Client: How does a nanobody grip a largely helical surface where greasy aromatic rings lie among acidic side chains? The target is a DUF4129 domain-containing protein from Chryseobacterium.

Target sequence: MKFEKSGDFRSAVRYQFLFVLKKLSDKKLITWNPEKTNKDYVAELQTSHLKNAFYDLSYIFDYVWYGEFTIDEESYIKFKNQYQSFKA

Starting nanobody: QVQLVESGGGLVQAGGSLRLSCAASRRTSSIRIAAWFRQAPGKEREFVAKILLKFGIATYGDSVKGRFTISRDKGKNTVYLQMDSLKPEDTAVYYCAASDEYPLGNYEEDFDYWGQGTQVTVSS

Modelled complex:
């Protein structure tokens, strides 16, 4: 992925999160709409397992993307592993 | 109901080290953040460190960055604070705190569960 290779881990986290949204939408577990918030998607999910897993991943996206945390490669690898282990 | 119990406090000379522990009364998957705060006499509680338990990612207050390390025991309900290069100004009661939610801030009101505190005294 080009963001990982260039060291743009902020954008890499965003890509990983959007891929999670795509998986959920493809399985019809949410209705994807670019105007919805992450809280909207949590509310659409039916099971506590999916709600909790998605809530954790959405917080990491908010934490990294909206500037609370400057992400380095070590932290990115930990987040990537969580995003890639997500099962809908 | 989660109860937090701190241990490991004591008297240490400046430049020394201490390791604090915080144990939860029972395992809960709903706890998302653990933190350490401290309160010196006559001052408000001050944020020291927090850890995102699922990810192992830590954040530190400016006055302790580079000297303190927060960590968690894998698969256990215990969190540690390793305090190195201690200074007299680190003297305080140290409190463990935890939250079921991801708070936006590092303030006392952002955490739901609190321990009773453990005294750390650093002599010059």
């Amino acid at each position: 992925m080009k963001f990982e290779k260039s060291g743009d881990f902020r954008s890499a986290v965003r890509y990983q999160f959007l891929f999670v949204l795509k998986k959920l939408s493809d399985k019809k577990l949410i209705t994807w709409n670019p105007e919805k918030t992450n809280k909207d998607y949590v509310a659409e999910l039916q099971t506590s397992h999916l709600k909790n897993a998605f809530y954790d991943l959405s917080y990491i996206f908010d934490y990294v993307w909206y500037g609370e945390f400057t992400i380095d490669e070590e932290s990115y690898i930990k987040f990537k592993n969580q995003y890639q282990s997500f099962k809908a | 109901q989660v109860q937090l119990v701190e241990s490991g406090g004591g008297l240490v000379q400046a430049g020394g080290s201490l390791r604090l522990s915080c144990a939860a009364s029972r395992r809960t998957s709903s706890i998302r953040i653990a933190a350490w705060f401290r309160q010196a006499p006559g001052k408000e509680r001050e944020f020291v460190a927090k850890i995102l338990l699922k990810f192992g990612i830590a954040t530190y207050g400016d006055s302790v960055k580079g000297r303190f390390t927060i960590s968690r025991d894998k698969g256990k309900n215990t969190v540690y604070l390793q305090m190195d290069s201690l200074k007299p100004e680190d003297t305080a009661v140290y409190y463990c705190a935890a939250s079921d939610e991801y708070p936006l801030g590092n303030y006392e009101e952002d955490f739901d569960y609190w321990g009773q505190g453990t005294q750390v005294t650093v002599s010059s």

Consultant: It has to cover the rings while leaving nearby polar groups with partners or access to water. Every structure and binding outcome here is computed by prediction, not measured. Numbering runs sequentially along each chain, with no antibody scheme. Each round edits the baseline, the best binder so far.

Client: The first round makes F55→W and I57→V in CDR2. Is complex formation favoured or disfavoured?

Consultant: Favoured, in the prediction, so both enter the baseline. Binder F55 lay against target I60, F79 and Q82. Tryptophan, with its broader ring and donor NH, keeps those, adds target D56 and Y59, and hydrogen-bonds to Q82. The smaller V57 trades target F69 for K78 while retaining S75 and F79. Neither edit can take the credit alone.

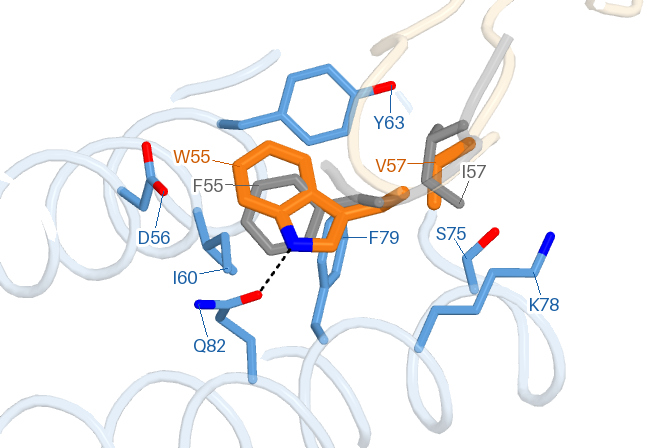
F55→W and I57→V near target D56, I60, F79 and Q82, with old side chains gray, new ones orange and target residues blue. Only one of the repeated predictions is pictured each time, with dashes for its possible hydrogen bonds; a bond that most other predictions lack is treated as absent in the text.

Client: How does V57→L fare against the baseline?

Consultant: It is predicted to fare worse. Valine touches target S75, K78 and F79, leucine only F79, and binder W55 loses its hydrogen bond to target Q82. The longer side chain probably fits poorly and disturbs its neighbour.

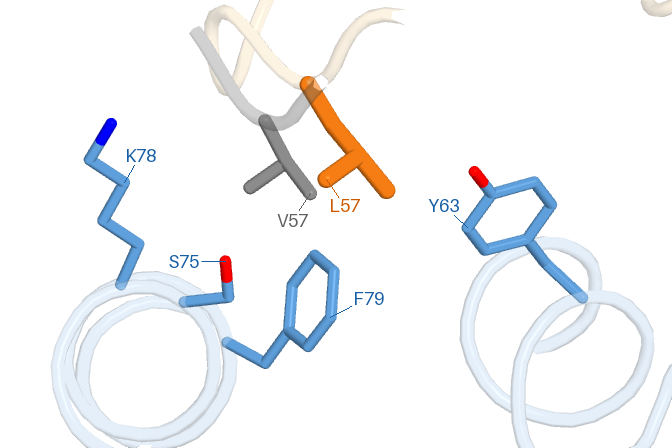
V57→L with target Y63, S75, K78 and F79.

Client: Does L52→F, also in CDR2, tend to improve or spoil binding?

Consultant: It tends to spoil predicted binding. Leucine nestles among target Y59, Y63 and F79. Phenylalanine meets only the tyrosines, and binder T59 loses its hydrogen bond to Y63. A rigid ring may be the wrong shape here.

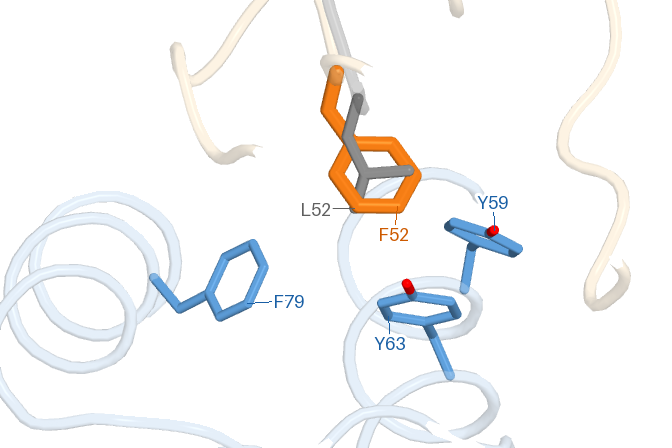
L52→F with target Y59, Y63 and F79.

Client: If we swap in I33→L in CDR1, does the binder hold on any differently?

Consultant: Not really; the modelled hold is about the same, so I33 stays. Either isomer only grazes target Y59, leaving little to gain or lose.

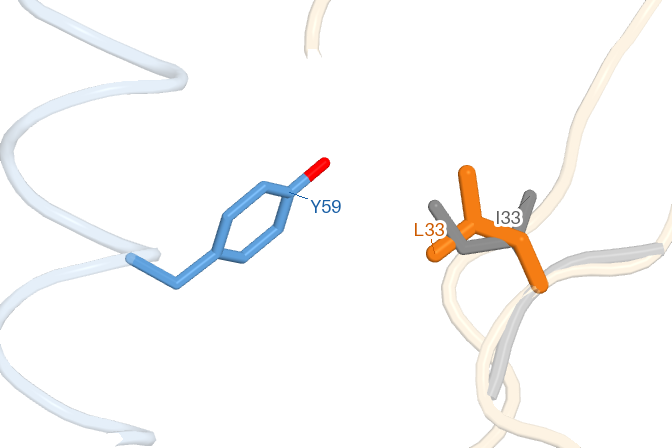
I33→L beside target Y59.

Client: Say whether L52→S with T59→W, both in CDR2, raises binding.

Consultant: It doesn't; predicted binding drops sharply, and the model cannot place the binder reliably. Serine is too small and polar to replace leucine among the rings, and tryptophan is far bulkier than the threonine that bonds to target Y63. Either could be responsible.

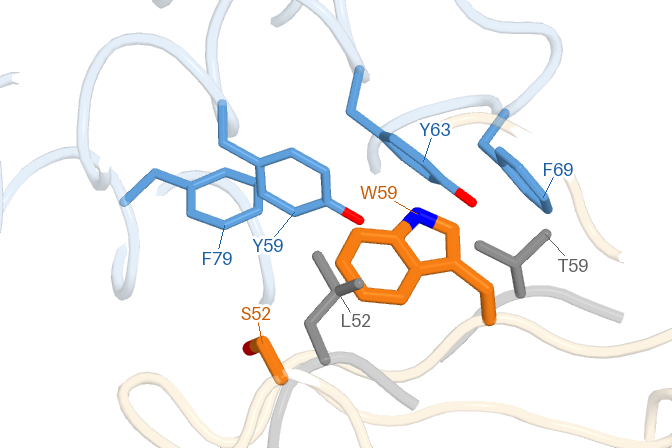
L52→S and T59→W with target Y59, Y63, F69 and F79.

Client: Would Y102→R in CDR3 be worth keeping?

Consultant: Yes, predicted binding improves, and it joins the baseline. Tyrosine rested on target Y55 and Y59 and hydrogen-bonded to D56. Arginine keeps the Y59 contact and forms a salt bridge with D56. A positive charge on a long stem plausibly suits a place where acids border rings.

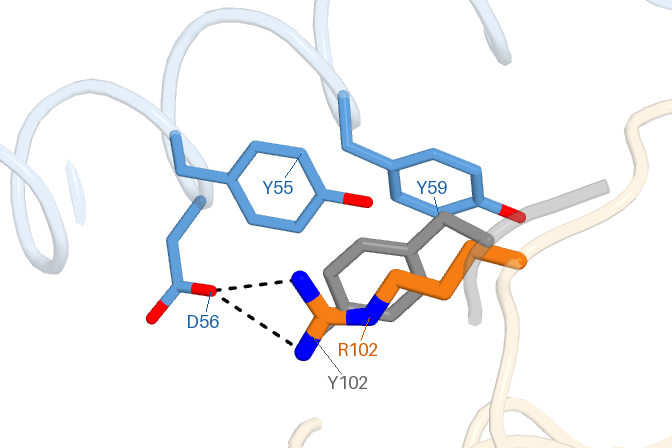
Y102→R with target Y55, D56 and Y59.

Client: Does L52→I favour or disfavour the complex?

Consultant: The prediction disfavours it. Isoleucine retains target Y59 and Y63 but misses F79, while binder V57 leaves target F69. It is the same size as leucine, so branching nearer the backbone may be the trouble.

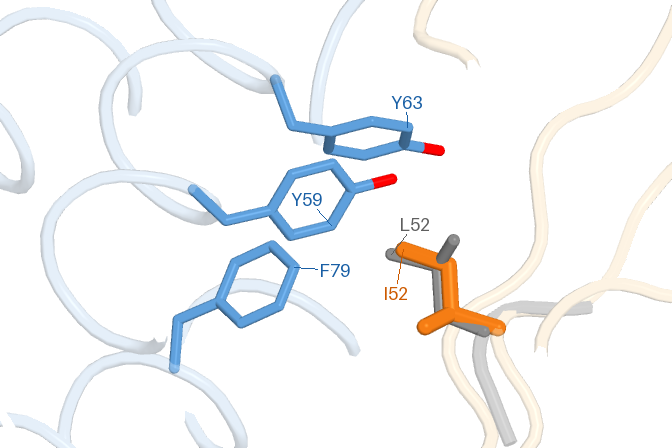
L52→I with target Y59, Y63 and F79.

Client: How does T59→W fare on its own?

Consultant: Worse, by the model. Tryptophan leans on target Y63 and F69 but gives up threonine's hydrogen bond to Y63, and binder L104 leaves target Y59. Extra ring contact apparently cannot make up for displacing a small polar residue.

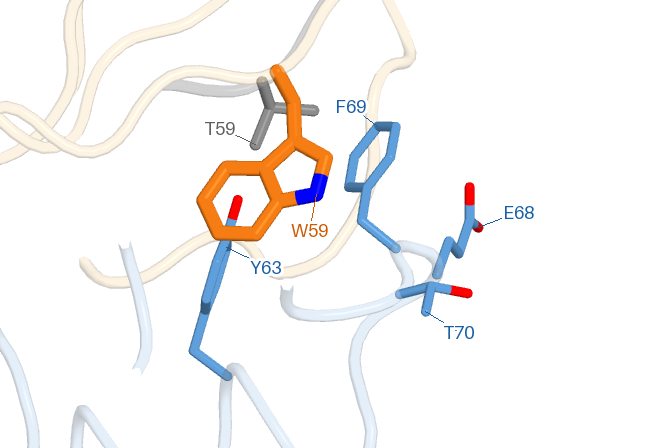
T59→W with target Y63, E68, F69 and T70.

Client: Does pairing L52→F with V57→A improve or spoil binding?

Consultant: It is predicted to spoil it badly. This time F52 reaches all three of leucine's target rings, while alanine loses valine's contact with target F69. Less hydrophobic cover may matter, but the contacts hardly explain so large a fall, and the alanine's share is not isolated.

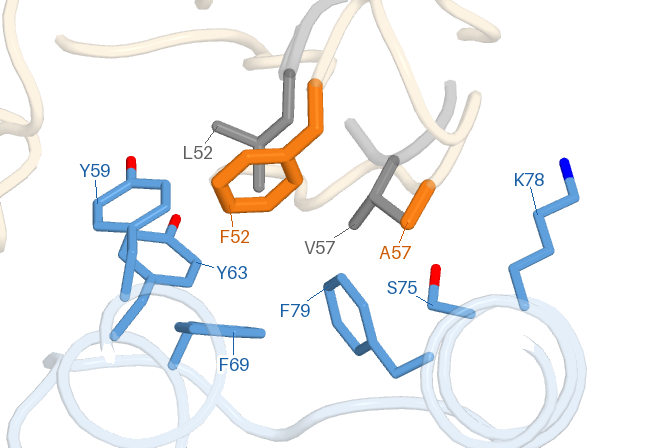
L52→F and V57→A with target Y59, Y63, F69, S75, K78 and F79.

Client: With P103→V in CDR3, does the hold change?

Consultant: Yes, it is expected to hold on better, and V103 enters the baseline. Proline only brushed target Y59, whereas valine's backbone hydrogen-bonds to it. Binder R32 gains a salt bridge to target D56 and contact with Y55 and Y59, while binder R102 shifts from D56 to target D62. Removing proline's ring frees a backbone NH and may let the loop resettle.

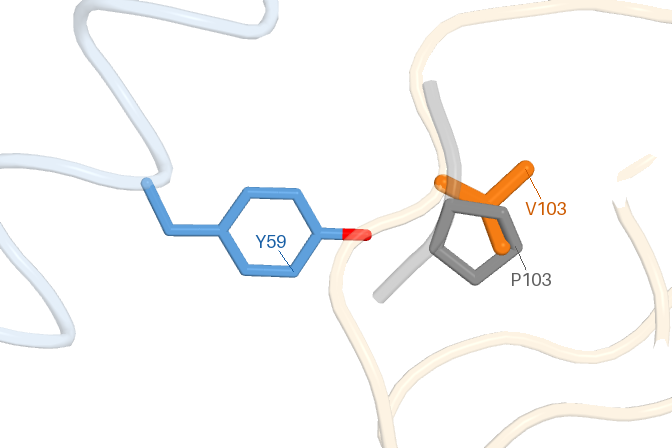
P103→V beside target Y59.

Client: Say whether T59→H raises binding.

Consultant: It doesn't; it lowers it in the prediction. Histidine touches target F69 but drops the hydrogen bond to Y63, and binder K50 loses its bond to the backbone of target E68. As with tryptophan, a ring seems to upset the local polar contacts.

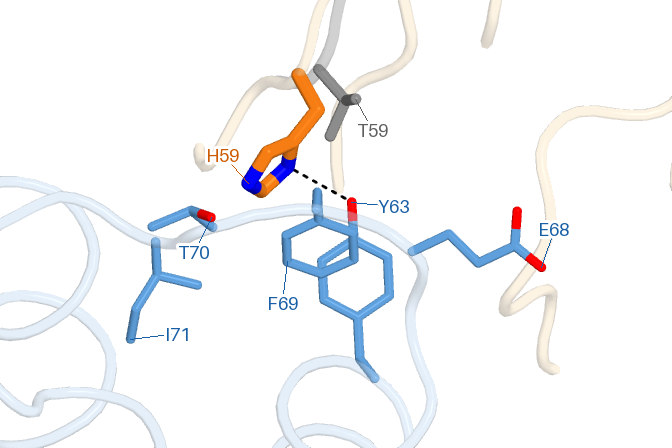
T59→H with target Y63, E68, F69, T70 and I71.

Client: Would W55→R together with R102→M be worth adopting?

Consultant: No, predicted binding declines steeply, and no trustworthy arrangement emerges. The pair puts a charge where tryptophan covered target I60 and F79, and removes the charge that paired with target D62. Both are plausible costs, but this round cannot separate them.

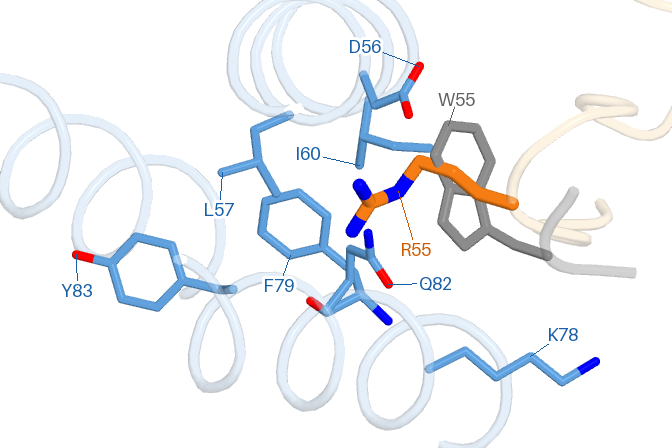
W55→R with target D56, I60, K78, F79 and Q82.

Client: Is the complex favoured by L52→M with L104→M in CDR3?

Consultant: It is disfavoured in the model. Both methionines keep the leucines' partners, and M104 adds target G67 to Y59, D62 and Y63. Elsewhere, binder R32 loses its salt bridge and binder K50 its bond to target E68. Flexible side chains may hold the loops less firmly, though the local contacts do not explain the decline.

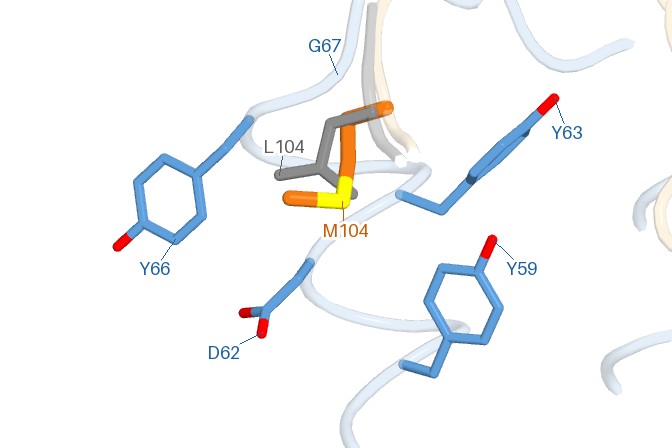
L104→M with target Y59, D62, Y63, Y66 and G67.

Client: How does R102→Y with G105→K, both in CDR3, fare?

Consultant: Far worse, the model predicts. Tyrosine hydrogen-bonds to target D56 but gives up arginine's bonds to S58, D62 and the backbone of Y55. Glycine only skimmed target E68, and lysine finds no lasting partner despite that nearby acid.

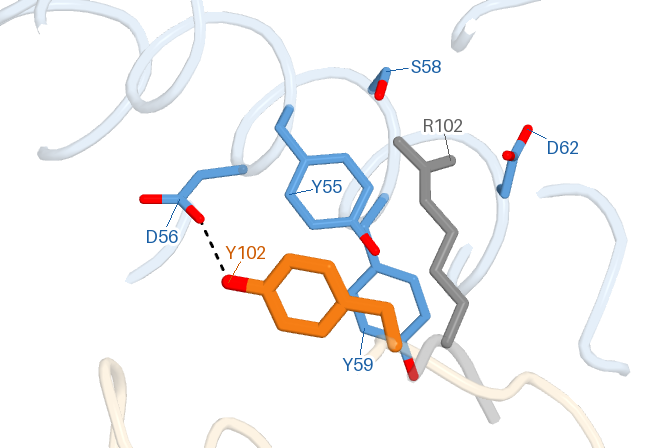
R102→Y with target Y55, D56, S58, Y59 and D62.

Client: Does the reversion W55→F tend to improve or spoil binding?

Consultant: It spoils predicted binding severely. Phenylalanine still touches target D56, I60, F79 and Q82, but loses Y59 and cannot hydrogen-bond to Q82. This isolates tryptophan's value in the current baseline, probably through both its breadth and its NH.

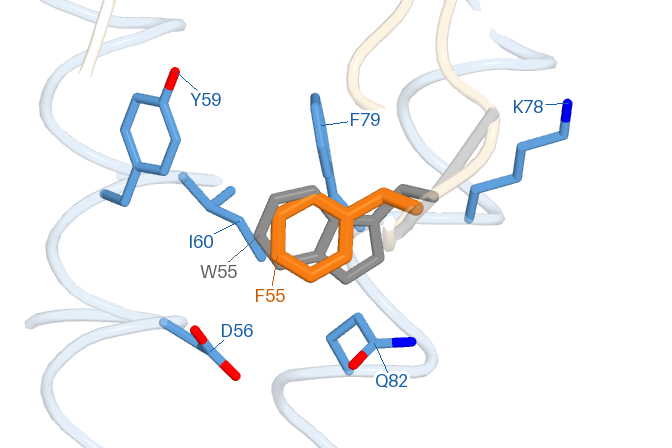
W55→F with target D56, Y59, I60, K78, F79 and Q82.

Client: If we swap in R102→Y alone, is the hold any different?

Consultant: Yes, the modelled hold is much weaker, even without lysine at 105. Tyrosine again bonds to target D56 and leaves D62, and binder R32 again loses its D56 salt bridge. Two arginines seem to serve the two acids better.

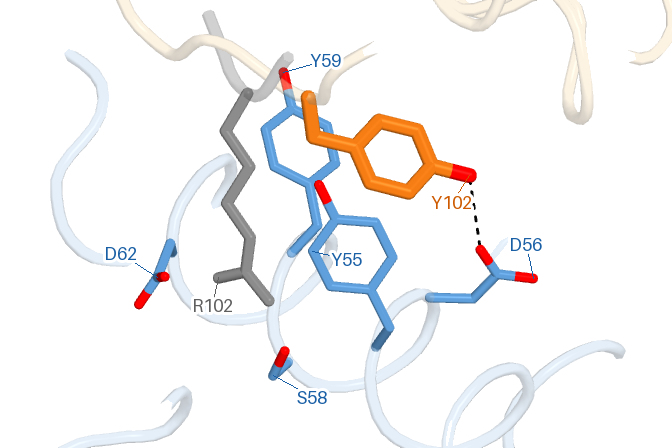
R102→Y with target Y55, D56, S58, Y59 and D62.

Client: Say whether N106→Q in CDR3 raises binding.

Consultant: It doesn't; predicted binding is about flat, so N106 stays. The longer glutamine rests on target E68, which asparagine scarcely reached, and binder K50 replaces T59 as the hydrogen-bond partner of target Y63. The extra contact brings no evident benefit.

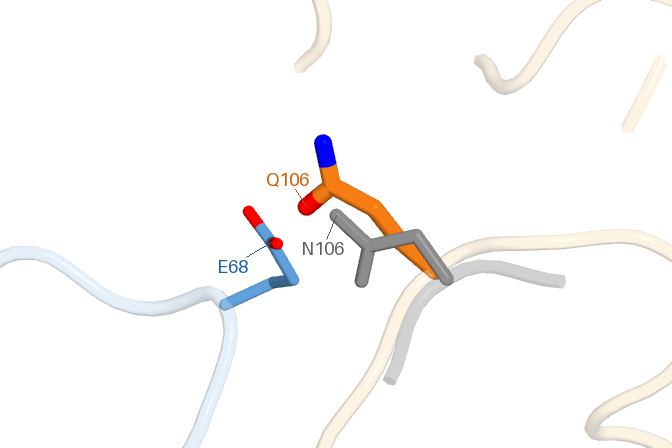
N106→Q beside target E68.

Client: Would W55→I be worth keeping?

Consultant: No, predicted binding falls heavily, with no dependable placement of the binder. Isoleucine is hydrophobic, but presumably too small to span target Y59, I60 and F79, and its side chain cannot hydrogen-bond to Q82.

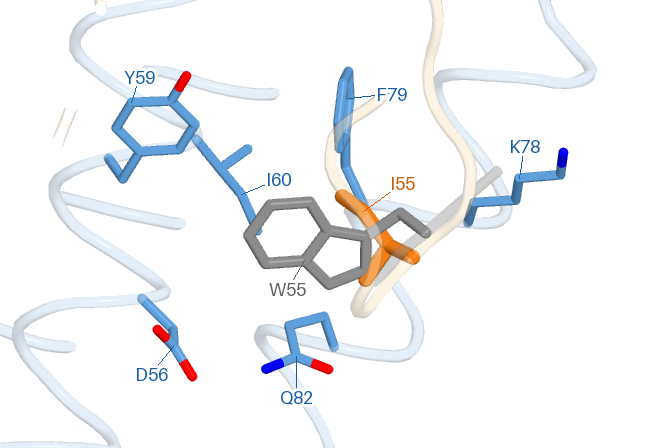
W55→I with target D56, Y59, I60, K78, F79 and Q82.

Client: Is complex formation favoured or disfavoured by R102→L?

Consultant: Disfavoured, according to the prediction. Leucine keeps contact with target Y55 and Y59 but loses arginine's hydrogen bonds and its salt bridge to D62. Covering the rings appears to be only part of this position's job.

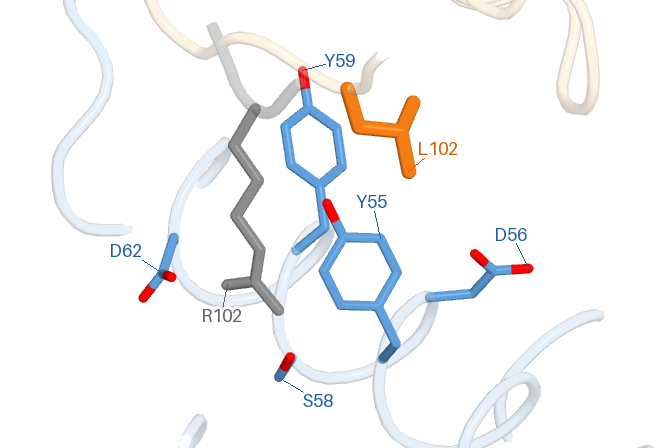
R102→L with target Y55, D56, S58, Y59 and D62.

Client: Which design is best overall?

Consultant: The one carrying F55→W, I57→V, Y102→R and P103→V. It is predicted to bind far better than the starting nanobody, with a confidently modelled interface.

Final sequence: QVQLVESGGGLVQAGGSLRLSCAASRRTSSIRIAAWFRQAPGKEREFVAKILLKWGVATYGDSVKGRFTISRDKGKNTVYLQMDSLKPEDTAVYYCAASDERVLGNYEEDFDYWGQGTQVTVSS

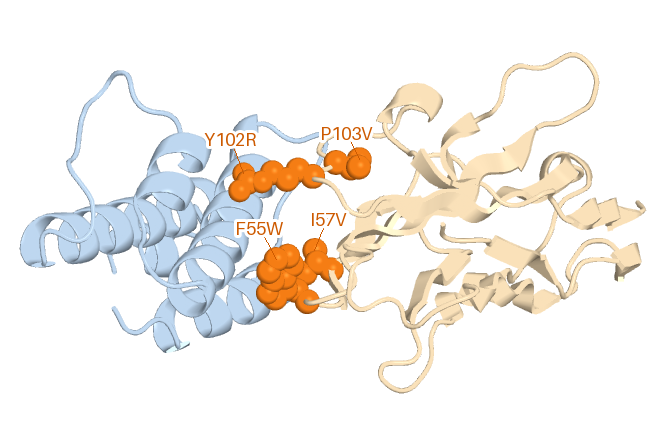
The final complex, with the target pale blue, the binder pale orange and side chains that differ from the start as orange spheres.

Client: What does this target want from a binder?

Consultant: The predictions favour closely fitted hydrophobic side chains on its rings, with polar partners around them. In CDR2, that means tryptophan at 55 to cover target Y59, I60 and F79 and bond to Q82, leucine at 52 among target Y59, Y63 and F79, compact valine at 57, and small, polar threonine at 59 beside target Y63.

In CDR3, they favour arginine at 102 for target S58 and D62, and valine over proline at 103, where the backbone bonds to target Y59. Binder L104 lies against target Y59, D62 and Y63. Binder R32 and K54 pair with target D56 and binder K50 bonds to the backbone of E68, though these three are never edited.

The predictions argue against smaller side chains at binder position 55, uncharged ones at 102, rings at 52 or 59, and even look-alike hydrophobic swaps at 52 and 57. Conservative edits at the fringe, at 33 and 106, make little predicted difference.